# Editing a nanobody against a halobacterial AsnC family regulator

## The starting design

The starting design was a 120-residue nanobody (VHH) modelled against an AsnC family transcriptional regulator from Halobacteria, or possibly one domain of that protein. All structures and statements about binding here came from computation, not from experiment.

Target sequence: MVEAYVMITAAAGTARTVAETISELDEVSRARIIAGEFDIIAEVEAASNQELLSVVTEDIQSIENVGHTRTCIVLE

Starting nanobody: EVQLVESGGGLVQAGGSLRLSCAASGFALRLANTYWYRQAPGKEREWVAAIYAKGDIYYADSVKGRFTISRDNSKNTVYLQMNSLKPEDTAVYYCNVKARVGVFERESYWGQGTQVTVSS

Predicted starting complex, target first:
Amino acid sequence: MVEAYVMITAAAGTARTVAETISELDEVSRARIIAGEFDIIAEVEAASNQELLSVVTEDIQSIENVGHTRTCIVLE
Amino acid sequence: EVQLVESGGGLVQAGGSLRLSCAASGFALRLANTYWYRQAPGKEREWVAAIYAKGDIYYADSVKGRFTISRDNSKNTVYLQMNSLKPEDTAVYYCNVKARVGVFERESYWGQGTQVTVSS
Repeated sequence: MVEAYVMITAAAGTARTVAETISELDEVSRARIIAGEFDIIAEVEAASNQELLSVVTEDIQSIENVGHTRTCIVLE
Repeated sequence: EVQLVESGGGLVQAGGSLRLSCAASGFALRLANTYWYRQAPGKEREWVAAIYAKGDIYYADSVKGRFTISRDNSKNTVYLQMNSLKPEDTAVYYCNVKARVGVFERESYWGQGTQVTVSS
């Protein structure tokens, strides 16, 4: 299993709705609304780096009101 | 109360087969991600297989083609069919379930494990 933190920007006023949608993804174990450059941080588990990329690009980035994402892979 | 009970472990000759079961109570496995892990003596616990709530299935490379994970929602049970067993498969096998506990999070629940021993 691969673990990652994905930081996500959301359109103004939409962070809770976006976080709820992200939290429904099977690969997401937690999503939290945060303050700063990003609006949401998600904890993601995937079977492989290939699945992780698919979750970010096909599932997260496709959500309405999602702007940019940044993925940090957990090394230990 | 959430409980997971593994069963089906035992002693088997190399090349043989075993079927492990993880029976759950206190929540529905169709709404949770279920994982099999194993731990051999003196080694770190390693991931073996996963079945997600939506039904997607994944395997570790070391077991791909030999092990099959499945879920029976009517029995609230996840199975691991282990074929072509090797001595290297000897371990305690653990069921792990990640179930939703809030809008934004899932929590991890573990069974007590079932011993699988593969003799040469």

Residues are numbered sequentially along each chain, not by an antibody scheme.

The nanobody sat on a largely acidic surface. Its CDR3 lay against a target helix (Arg16, Ala19, Glu20, Ser23), formed backbone hydrogen bonds with the strand at Ser29 and Ala31, and made salt bridges to Asp26, Arg30 and Glu45. CDR2 covered the target loop at Asp26 and Glu27 and reached Ala47 and Glu51. CDR1 touched the target's Asp26 and Met1, and framework residue Trp47 rested on Met1 and Ala47.

Each round edited one nanobody residue in the parent sequence, the highest-ranked design at that point.

## Round 1: Tyr52→Ser

Tyr52, in CDR2, lay against the target's Asp26 and Glu27. With serine there, the modelled interface deteriorated sharply, and the edit was dropped. The variant could not be placed reliably on the target, probably because serine is too small to cover the loop as the ring had.

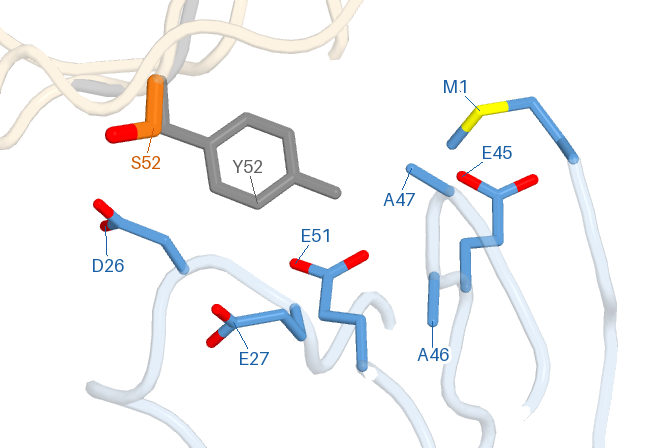
Tyr52→Ser laid onto the parent's pose near the target's Met1, Asp26 and Glu27, with the old side chain gray, the new one orange and target residues blue. These views use one predicted model apiece and draw its polar contacts as dashes; only those that persist from model to model count as bonds in the text.

## Round 2: Lys54→Arg

Lys54, in CDR2, leaned on the target's Asp26 and hydrogen-bonded to it through its own backbone. Arginine was predicted to be tolerated, ranking about level, so the parent sequence stayed. It kept those contacts and added salt bridges to Asp26 and Glu27. These brought no net gain, perhaps because lysine already supplied a positive charge there.

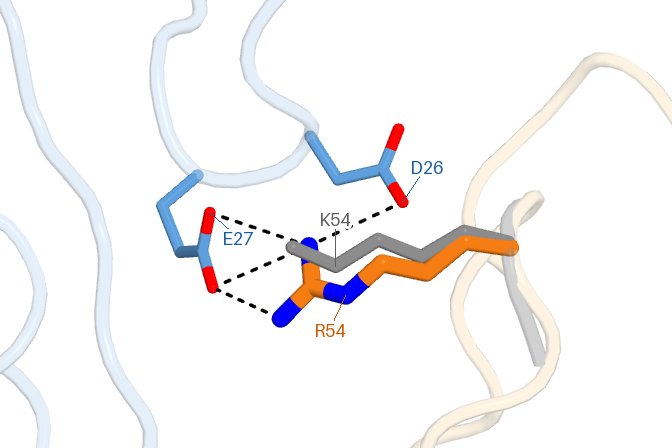
Lys54→Arg beside the target's Asp26 and Glu27.

## Round 3: Arg106→Trp

Arg106, in CDR3, hydrogen-bonded to the target backbone at Leu25, Asp26 and Val28, lay against Asp26 in a salt bridge, and paired backbone to backbone with Ser29. Tryptophan was computed to be highly unfavorable and was not kept. No dependable binding mode emerged. A rigid, neutral ring probably could not replace a charged group donating hydrogen bonds to the loop's carbonyl oxygens.

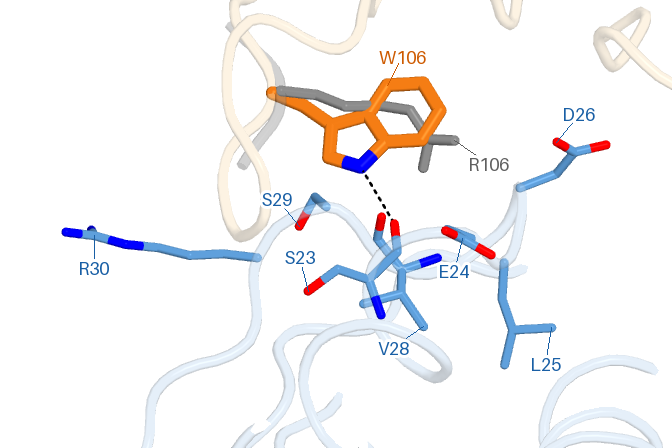
Arg106→Trp at the target's Leu25, Asp26, Val28 and Ser29.

## Round 4: Tyr52→Trp

In the parent sequence, Tyr52 still covered the target's Asp26 and Glu27. The tryptophan variant was a better predicted binder and became the parent sequence. Trp52 retained both contacts, extended to Met1 and hydrogen-bonded to Glu27. The larger ring likely covered more surface while offering its NH to the acid. Elsewhere, the nanobody's Tyr35 gained a hydrogen bond to Glu45, while Trp47 lost touch with Ala47 and Tyr58 lost its hydrogen bond to Glu51.

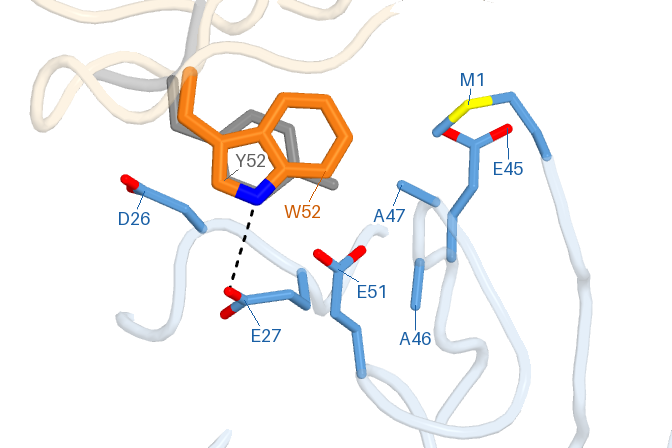
Tyr52→Trp among the target's Met1, Asp26, Glu27 and Glu45.

## Round 5: Arg100→Ser

Arg100, in CDR3, hydrogen-bonded to the backbone of the target's Ser23, near the end of the helix. Serine was predicted to be severely damaging and was discarded. The model no longer settled on a clear complex. Serine likely lacked the reach for that bond, and it also removed a positive charge facing an acidic surface.

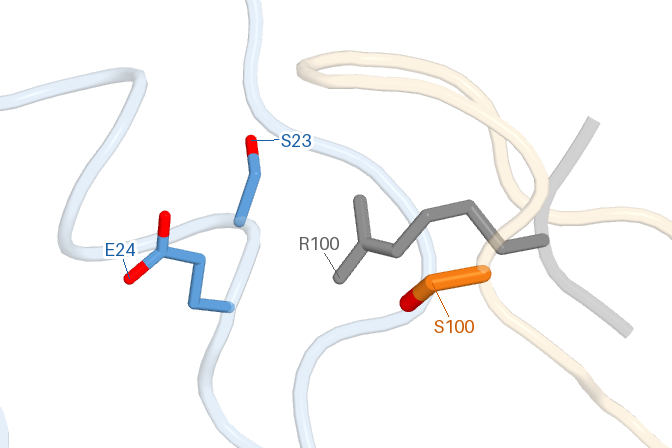
Arg100→Ser near the target's Ser23 and Glu24.

## Round 6: Tyr35→Asp

Tyr35, in CDR1, now rested against the target's Glu45 and hydrogen-bonded to it. The aspartate variant ranked far worse and was set aside. Its position on the target was uncertain, plausibly because the new carboxylate was repelled by Glu45.

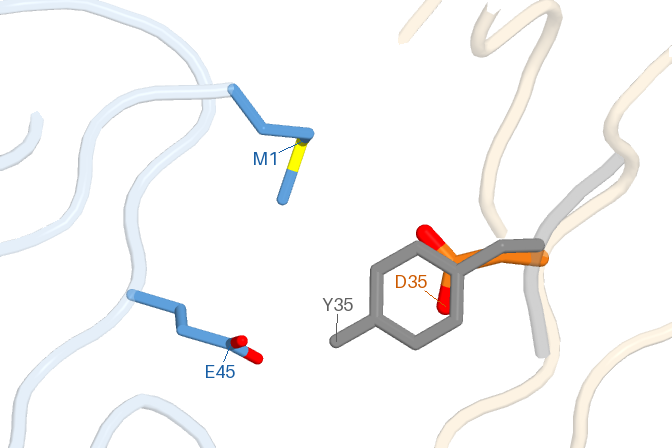
Tyr35→Asp near the target's Met1 and Glu45.

## Round 7: Tyr35→Thr

Threonine next replaced the same tyrosine, the partner of the target's Glu45. The predicted ranking was essentially unchanged, and the parent sequence kept Tyr35. Thr35 only grazed Met1, and the nanobody's Arg106 lost its hydrogen bond to the Asp26 backbone. The tyrosine's contacts thus appeared dispensable, suggesting that aspartate had suffered from its charge more than from its small size.

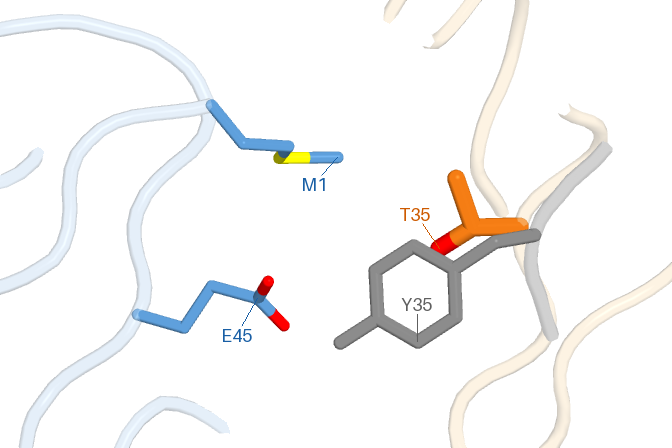
Tyr35→Thr with the target's Met1 and Glu45.

## Round 8: Arg106→Lys

Arg106 bound the target backbone at Leu25, Asp26, Val28 and Ser29 and formed a salt bridge with Asp26. With lysine, the modelled interface improved greatly, and the edit joined Trp52 in the parent sequence. Lys106 kept those hydrogen bonds and lay against Ser29, but gave up the salt bridge and the packing against Asp26. Its compact ammonium group may have fitted among the loop's carbonyls better than arginine's broad guanidinium, although the contacts alone did not explain so large a gain.

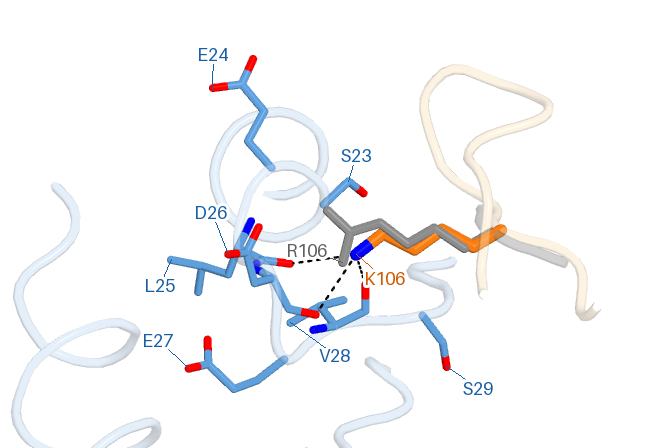
Arg106→Lys at the target's Leu25, Asp26, Val28 and Ser29.

## Round 9: Val103→His

Val103, in CDR3, made only light contact with the target's Glu20 and Ser23 in this parent sequence. The histidine variant was a much poorer predicted binder and went no further. His103 nevertheless hydrogen-bonded to Glu20 and, through its backbone, to Ser23. The new contacts did not account for the decline; possibly the branched valine had helped to shape CDR3.

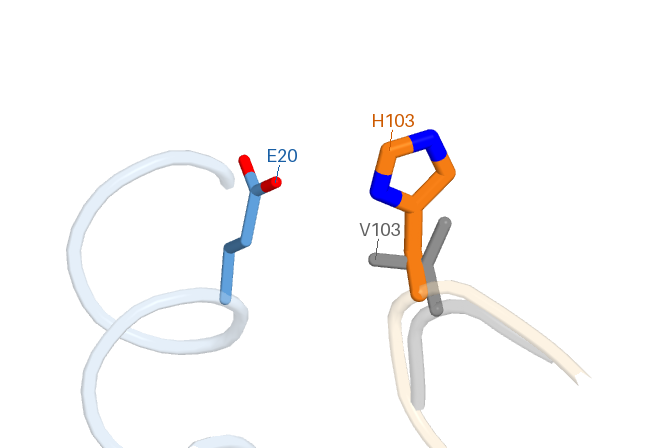
Val103→His beside the target's Glu20.

## Round 10: Trp52→Asn

Trp52 covered the target's Met1, Asp26 and Glu27 and hydrogen-bonded to Glu27. Asparagine was computed to be strongly unfavorable, so tryptophan stayed. The prediction gave no trustworthy arrangement of the chains. Asparagine can donate a hydrogen bond but, like serine, probably offered too little surface.

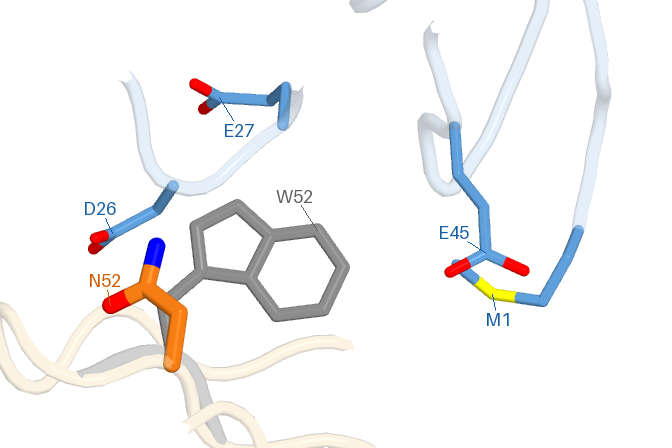
Trp52→Asn laid onto the parent's pose near the target's Met1, Asp26 and Glu27.

## Round 11: Trp52→Arg

Arginine was then tried in place of the ring that spanned the target's Met1, Asp26 and Glu27. It ranked far worse and was not adopted. Again the nanobody lacked a well-defined placement, even with a large side chain of complementary charge. Taken together, the variants at position 52 suggested a need for a broad aromatic face.

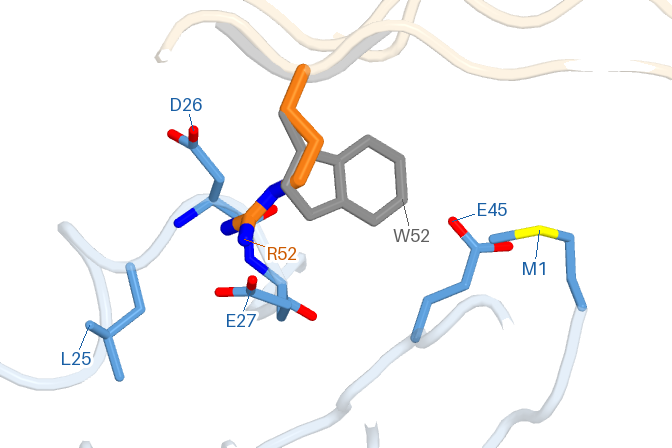
Trp52→Arg laid onto the parent's pose near the target's Met1, Asp26 and Glu27.

## Round 12: Lys54→His

Lys54 retained its contacts with the target's Asp26 and by now also formed a salt bridge with Glu27. Histidine made the modelled interface deteriorate markedly, and lysine remained. His54 preserved the Asp26 contacts and added a hydrogen bond there, but lost the salt bridge. Since arginine had been tolerated, a long, positive side chain likely mattered, and histidine is shorter and mostly neutral.

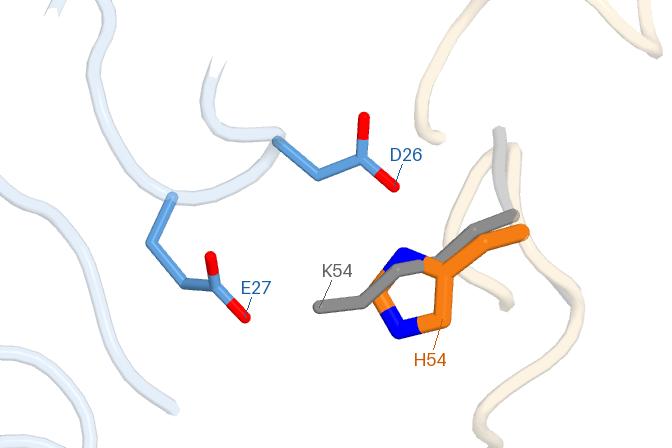
Lys54→His beside the target's Asp26 and Glu27.

## Round 13: Val103→Asn

Asparagine replaced the valine that brushed the target's Glu20 and Ser23. The edit was predicted to be very damaging and was left behind. Asn103 made a backbone hydrogen bond to Ser23, but the nanobody's neighboring Phe104 lost contact with Arg16. Both polar replacements had fared badly, consistent with valine helping to hold this part of CDR3 against the helix.

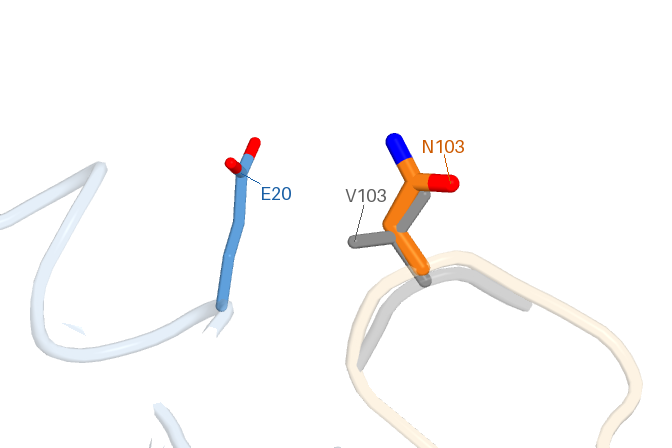
Val103→Asn beside the target's Glu20.

## Round 14: Tyr58→Arg

Tyr58, in CDR2, lay against the target's Ala47 and Glu51. Arginine gave a far poorer predicted binder, leaving the parent sequence unchanged. The complex could not be modelled with confidence. Any attraction to Glu51 apparently failed to make up for the loss of the ring's packing.

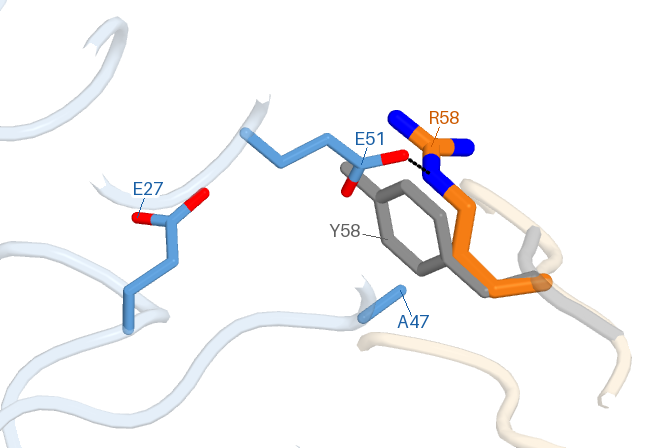
Tyr58→Arg near the target's Glu27, Ala47 and Glu51.

## Round 15: Ala53→Phe

Ala53, in CDR2, hydrogen-bonded through its backbone to the target's Asp26. The phenylalanine variant ranked much worse and was dropped. It had no convincing docked position. The bulky ring may have crowded CDR2 and disturbed the backbone's close approach to Asp26.

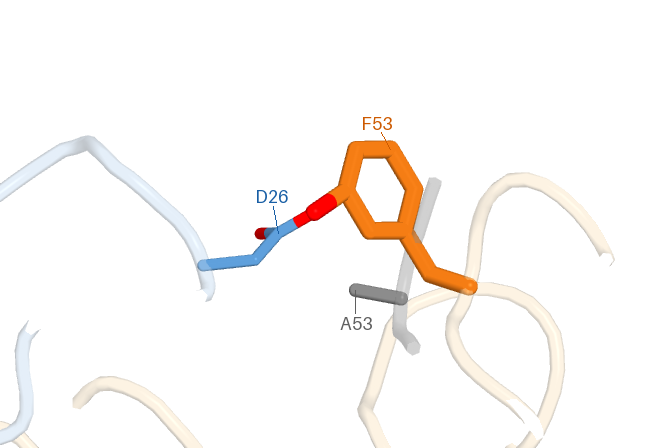
Ala53→Phe near the target's Asp26.

## Round 16: Tyr35→Trp

Tyr35 still touched and hydrogen-bonded to the target's Glu45. Tryptophan was computed to be very unfavorable and was not carried forward. The binding geometry was left unresolved. Given that the small, neutral threonine had been tolerated, the likeliest problem was too little room for the larger ring.

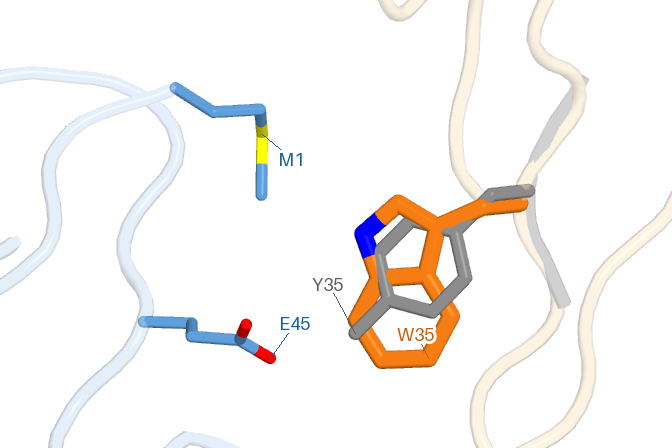
Tyr35→Trp near the target's Met1 and Glu45.

## Round 17: Gly102→Ser

Gly102, in CDR3, had no consistent contact with the target. Serine was predicted to be advantageous and entered the parent sequence. Ser102 made no lasting contact either, but the nanobody's Glu105 regained the salt bridge to the target's Arg30 seen in the starting design. The effect was probably indirect, perhaps because replacing a flexible glycine steadied the loop.

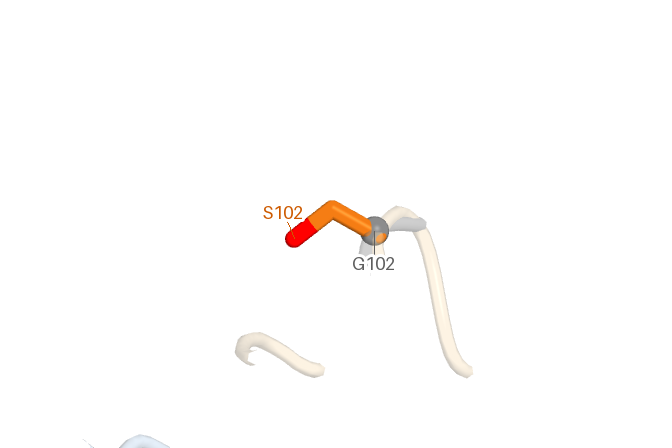
Gly102→Ser, with no target residue close enough to be drawn.

## The final design

The best design overall carried Tyr52→Trp + Gly102→Ser + Arg106→Lys. It was a far better predicted binder than the starting design, and its interface was modelled with confidence.

Final nanobody: EVQLVESGGGLVQAGGSLRLSCAASGFALRLANTYWYRQAPGKEREWVAAIWAKGDIYYADSVKGRFTISRDNSKNTVYLQMNSLKPEDTAVYYCNVKARVSVFEKESYWGQGTQVTVSS

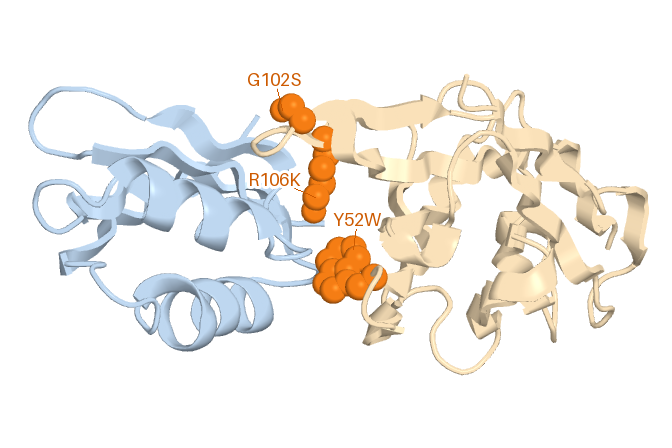
The whole final complex, with the target pale blue, the nanobody pale orange and the side chains changed by Tyr52→Trp + Gly102→Ser + Arg106→Lys as orange spheres.

## What this target wants from a binder

The predictions favored a nanobody built around the target's acidic loop from Leu25 to Val28. They preferred lysine at nanobody position 106 to bind that loop's backbone, a large aromatic at 52 (ideally tryptophan) over Met1, Asp26 and Glu27, and lysine or arginine at 54.

They also favored keeping the nanobody's Arg100 for the target's Ser23 backbone, Tyr58 against Ala47 and Glu51, and the small Ala53 beside Asp26. Within CDR3, valine was preferred at 103 and serine at 102. Position 35 accepted tyrosine or threonine. The nanobody's Asn33, Trp47, Lys98, Phe104 and Glu105 also contributed contacts, but were never varied.

The predictions disfavored an acid at nanobody position 35, bulky rings at 35, 53 or 106, histidine at 54, polar replacements at 103, and shortening Arg100. Even on this acidic target, arginine was no substitute for the aromatics at 52 and 58, and extra hydrogen bonds or salt bridges did not by themselves make a better predicted binder.